# Side-chain swaps in a nanobody against a Myxococcia nucleotidyl transferase domain protein

The site posed a problem of mixed chemistry. Aliphatic and aromatic side chains lay among acidic residues, histidines and loop backbone, so a binder had to cover nonpolar surface without stranding polar groups away from water. The target was a nucleotidyl transferase domain-containing protein from Myxococcia, and the binder was a nanobody.

Target sequence: MQALILCGGLSTRLGEITKEIPKVLLKIGQKTVLQHQVELLAEAGAKEIFLASGHLHDVLEAEVGDSLAGIPIRYVREHKRLGTGGAIKNAFAQMSDFPSFVLNGDILLDTSLRGMTEQLTPDMQGIILGVEVPDARSYGLLDLDGENHHIKQFIEKDPNYEGKGFINGGIYLFNESIQSLFPETDVFSIEYDVFQKADKLHAYPYSGAWIDIGTPERLAFAREHLVETVEKER

Starting nanobody: QVQLVESGGGLVQPGGRLRLSCAASGFTGAPLLMQWYRQSPGTERELVAAINIIVNRTDYGDSVKGRFTISRDNAKTTVYLEMNSLKPEDTATYYCSALTQFARYWGRGTQVTVSS

Nothing was measured: the structures were predicted, and each swap's effect was inferred from a computed interface score. Numbering is sequential along each chain and follows no antibody scheme. Every step altered the incumbent, the best nanobody so far.

## 1. I53M, V55F, Q101R

In CDR2, I53 rested on target A209 and V55 on target I28 and H36, while Q101 in CDR3 met target W210 and I211. The variant heavily underperformed the starting design in silico. No reliable binding pose emerged, so the loss could not be traced to one swap.

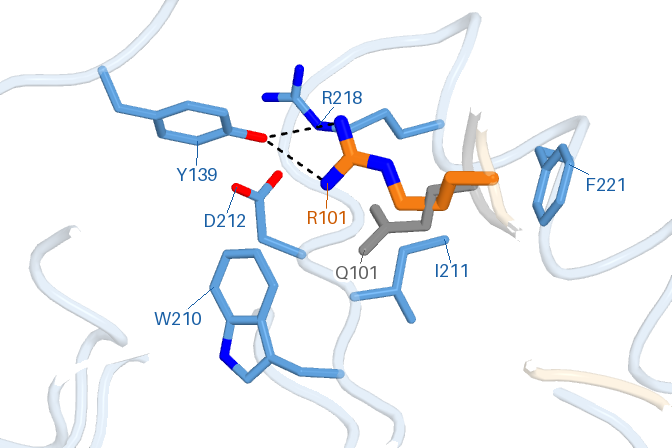
Q101R near target W210, I211 and R218, with the old side chain gray, the new one orange and target residues blue. Here and below, any dashes link polar atoms that lie close in one sampled model; the discussion ignores those that don't recur across predictions.

## 2. F102D

The ring of F102 in CDR3 lay against target V133, P134 and Y139. Predicted affinity was about unchanged, and the incumbent stayed. Aspartate only grazed target P134, which suggested that the ring's contacts had contributed little.

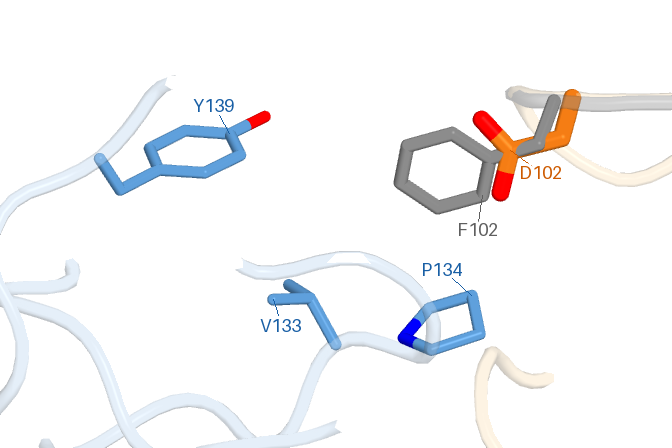
F102D beside target V133, P134 and Y139.

## 3. T28S, A30L, L99Q, F102R

In CDR1, T28 touched target E132, V133, P134 and K164, while A30 sat on target G208 and shared a backbone hydrogen bond with target S207. In CDR3, L99 met target F221 and H225, and F102 had the contacts described above. This combination was far inferior by the score. It could not be placed with confidence, leaving the cause unresolved.

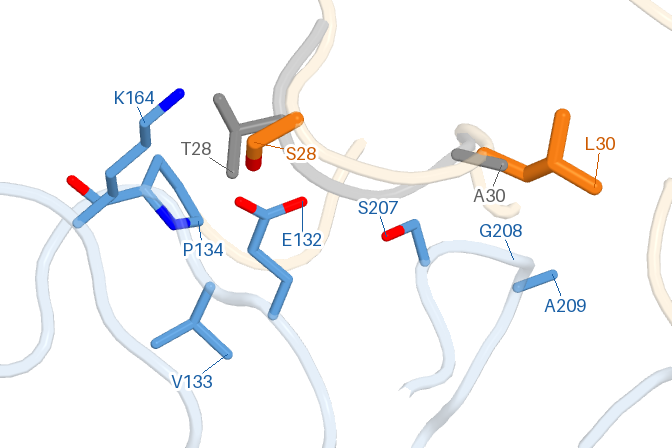
T28S and A30L, laid onto the earlier design's pose, near target E132, P134, S207 and G208.

## 4. A30S, D59E, F102G

A30 engaged target S207 and G208, D59 in CDR2 brushed target T229, and F102 covered the patch around target P134. The variant roughly tied with the incumbent and was not adopted. S30 lay on target G208 and A209 without the backbone bond, E59 and G102 made no lasting contact, and binder I54 picked up target W210. Again the ring at 102 seemed dispensable.

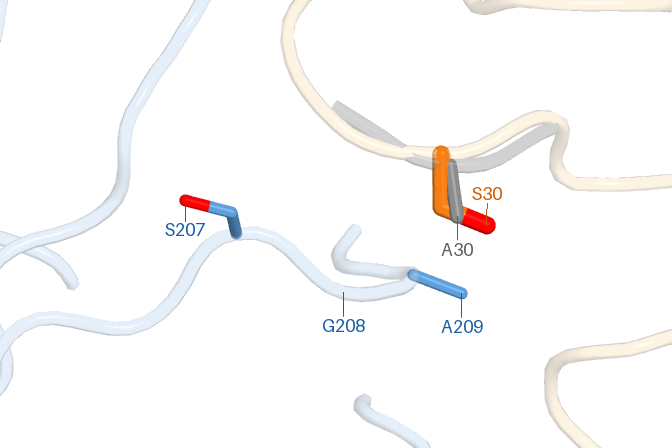
A30S beside target S207, G208 and A209.

## 5. T28Q

T28, in contact with target E132, V133, P134 and K164, was swapped alone. Predicted affinity decreased sharply, and the pose became uncertain. Both residues are polar and neutral, so shape was the likelier cause: long, flexible glutamine may not have fitted where compact threonine did.

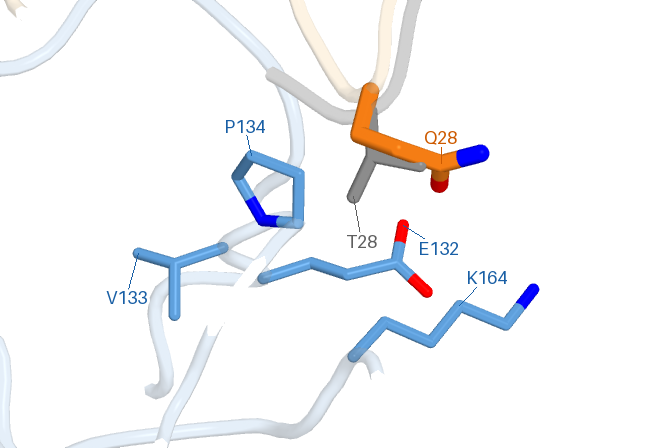
T28Q with target E132, V133, P134 and K164.

## 6. L32G

L32 in CDR1 nestled among target A209, I211, F221 and L226. The glycine variant underperformed by a wide margin in silico and had no dependable pose. Removing the side chain probably left this hydrophobic patch unfilled, and may also have loosened the loop.

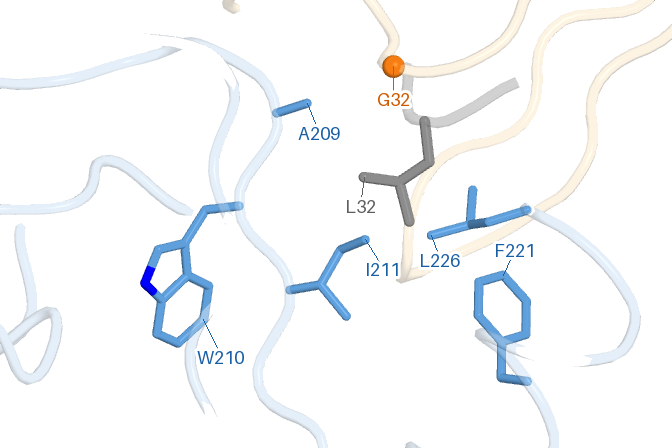
L32G among target A209, I211, F221 and L226.

## 7. N52I

N52 in CDR2 made only glancing contact with target L226. Predicted affinity increased, and the variant became the incumbent. I52 packed against that leucine, and binder L33 gained contact with target H225. A branched hydrocarbon probably suited this nonpolar neighbour better than an amide, which is costly to bury without hydrogen-bond partners.

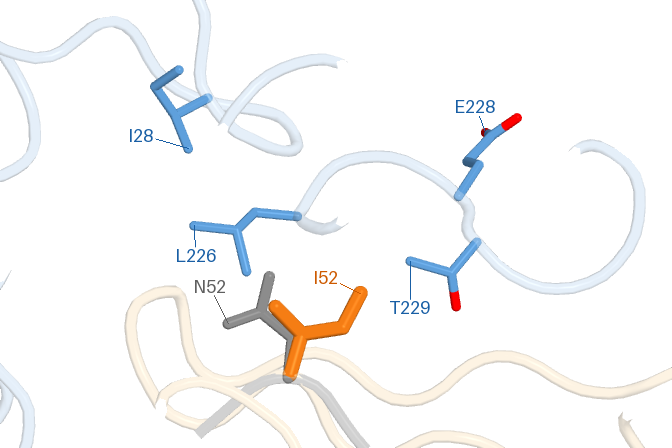
N52I near target L226, E228 and T229.

## 8. A30G, V55I, R57S, Q101L

In the new incumbent, A30 touched target G208, V55 met target I28 and H36, and R57 in CDR2 leaned on target Q30. Q101 lay on target W210 and I211, hydrogen-bonding to the tryptophan's backbone. The variant was superior by the score, and all four swaps were carried forward.

G30 made backbone hydrogen bonds with target S207 and G208, I55 kept target H36, and S57 hydrogen-bonded to target E228. L101 gave up the glutamine's bond but kept its packing and added target R218. Binder I52 gained target V227, while binder L32 lost target I211. Closer backbone pairing and wider packing may both have helped, but no swap was isolated.

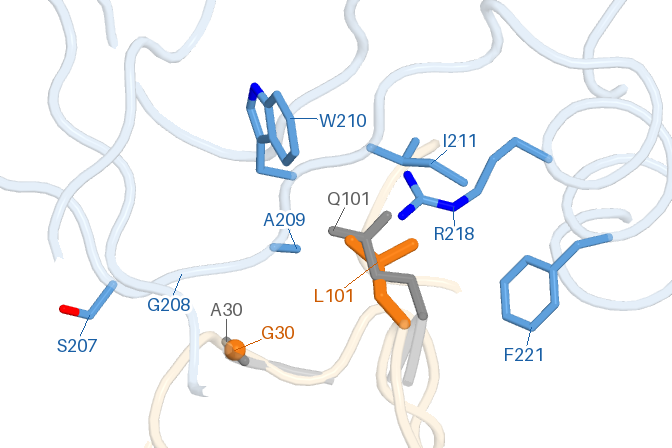
Q101L and A30G with target S207, G208, W210, I211 and R218.

## 9. P31N, I53G, I55V, L99Y

P31 in CDR1 skimmed target A209, I53 rested on target D110, I55 on target H36, and L99 on target F221 and H225. A large decrease in predicted affinity followed, with no trustworthy pose to explain it. Valine at 55 had served in earlier incumbents, making the other swaps likelier suspects.

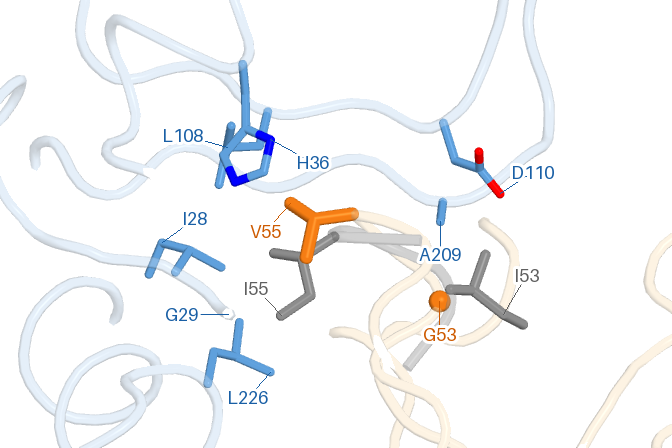
I55V and I53G near target I28, H36, D110 and A209.

## 10. G30M

G30 paired its backbone with those of target S207 and G208. The methionine variant proved far inferior by the score. M30 kept the bond to target S207 but merely packed on target G208. A bulky side chain plausibly hindered close approach of the chains, whereas small alanine and serine had been accommodated.

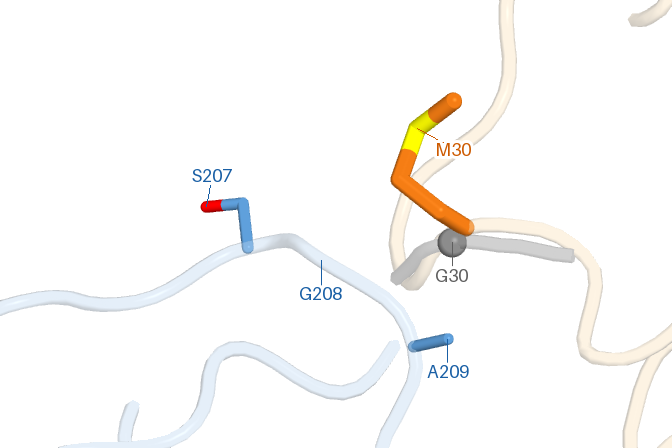
G30M against target S207, G208 and A209.

## 11. L99R

L99 sat against the rings of target F221 and H225. With arginine there, the design underperformed in silico. R99 touched the same pair, binder G29 gained a backbone bond to target S207, and binder I54 lost target I211. Placing a charge on this largely nonpolar surface may have been the cost.

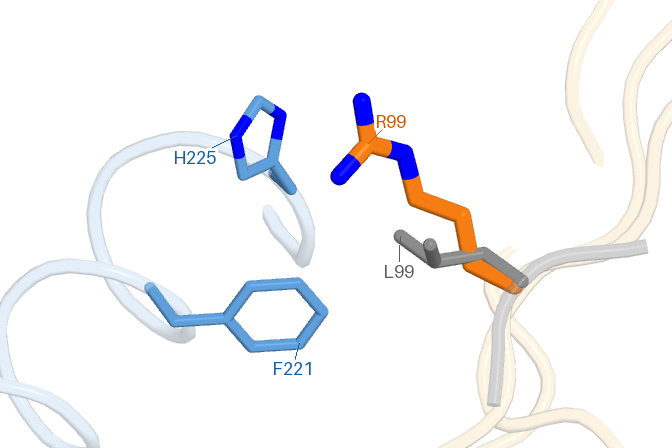
L99R beside target F221 and H225.

## 12. G29F, I52T, F102D

G29 in CDR1 shared a backbone hydrogen bond with target E132, I52 lay along target L226, V227 and E228, and F102 touched target V133 and P134. Predicted affinity fell steeply, and no convincing pose was found. Since F102D had been neutral in the starting design, added bulk at 29 or reduced hydrophobicity at 52 seemed more probable causes.

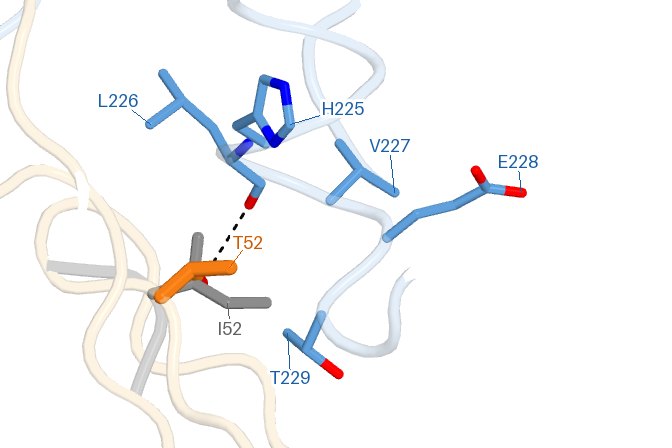
I52T along target L226, V227 and E228.

## 13. G29P, L33V, F102E

G29 held its backbone bond to target E132, L33 in CDR1 lightly touched target H225 and L226, and F102 met target V133 and P134. The variant outperformed the incumbent in silico and replaced it.

P29, lacking that bond, packed on target V133. V33 remained marginal, and E102 had no persistent partner. Binder L32 regained target I211 but lost target A209, and binder T28 lost target V133 and P134. Proline may have stiffened CDR1 in a useful shape, although the contacts did not clearly explain the gain and the swaps were not separated.

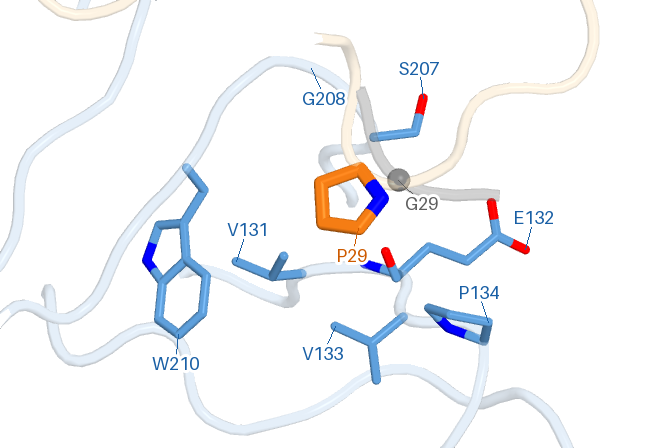
G29P near target E132, V133 and P134.

## 14. G30D, D59F, L101W

G30 bonded to target S207 and G208, and L101 lay on target I211, R218 and F221. D59 now rested on target E228 and hydrogen-bonded to target T229 and to the backbone of target T229 and V230. By the score, the variant was greatly inferior.

D30 lost the bond to target G208, as methionine had. F59 packed on target T229 without hydrogen bonds, W101 traded target I211 for E217, and binder P29 lost target V133. The missing hydrogen bonds offered a likely explanation, though any of the swaps could have contributed.

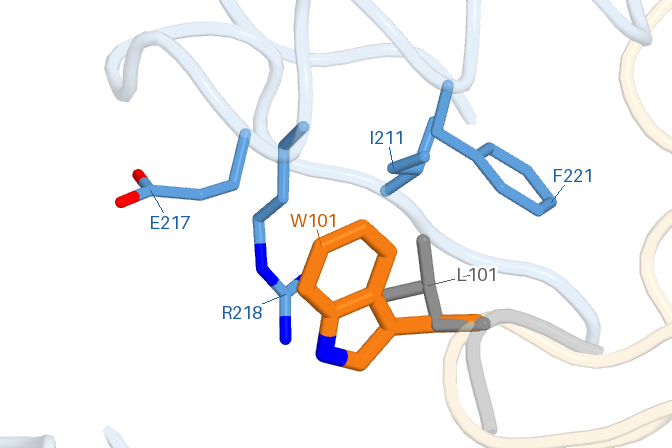
L101W with target I211, E217, R218 and F221.

## 15. L99W

L99 still lay against target F221 and H225. Tryptophan decreased predicted affinity, and the incumbent stood. W99 kept both partners, while binder L32 gained target A209 and binder V33 settled on target L226. These contacts did not account for the loss. As with arginine, the larger side chain may have fitted less well than leucine.

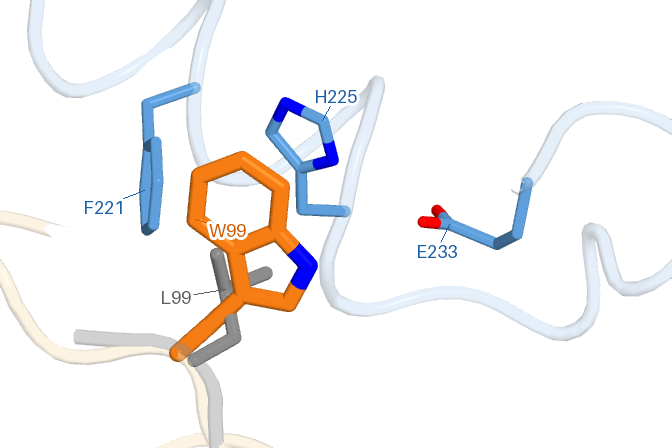
L99W near target F221, H225 and E233.

## The resulting design

The best design came from step 13 and far outperformed the start in silico, with a confidently predicted interface. It carried G29P, A30G, L33V, N52I, V55I, R57S, Q101L and F102E.

Final nanobody: QVQLVESGGGLVQPGGRLRLSCAASGFTPGPLVMQWYRQSPGTERELVAAIIIIINSTDYGDSVKGRFTISRDNAKTTVYLEMNSLKPEDTATYYCSALTLEARYWGRGTQVTVSS

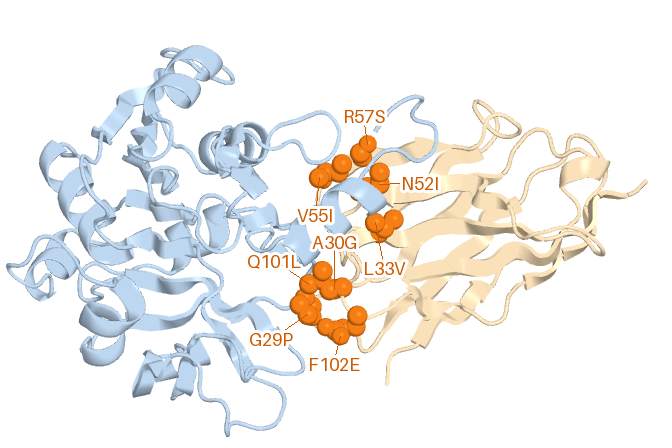
The whole final complex, with the target pale blue, the binder pale orange and side chains that differ from the start as orange spheres.

## What this target wanted

The predictions favored an aliphatic centre: binder L32 on target I211 and F221, I52 along target L226 to E228, and L99 on target F221 and H225. Single swaps supported all three. Binder L101 extended this patch but arrived with other swaps. Binder I54, never varied, spanned target L108, L109, A209 to I211, and L226.

In CDR1, the predictions favored compact threonine at 28 and a very small residue at 30, where glycine paired with the backbone of target S207 and G208. Proline at 29 was compatible with both.

Polar contacts completed the modelled interface, though none was tested alone. Binder S57 and D59 hydrogen-bonded to the target's E228 to V230 stretch, and framework R72 and K76 formed salt bridges with target D110.

Binder position 102 tolerated losing its ring. The predictions disfavored glutamine at 28, bulk at 30, removal of the side chain at 32, and arginine or tryptophan at 99, even where a replacement still touched the same target residues.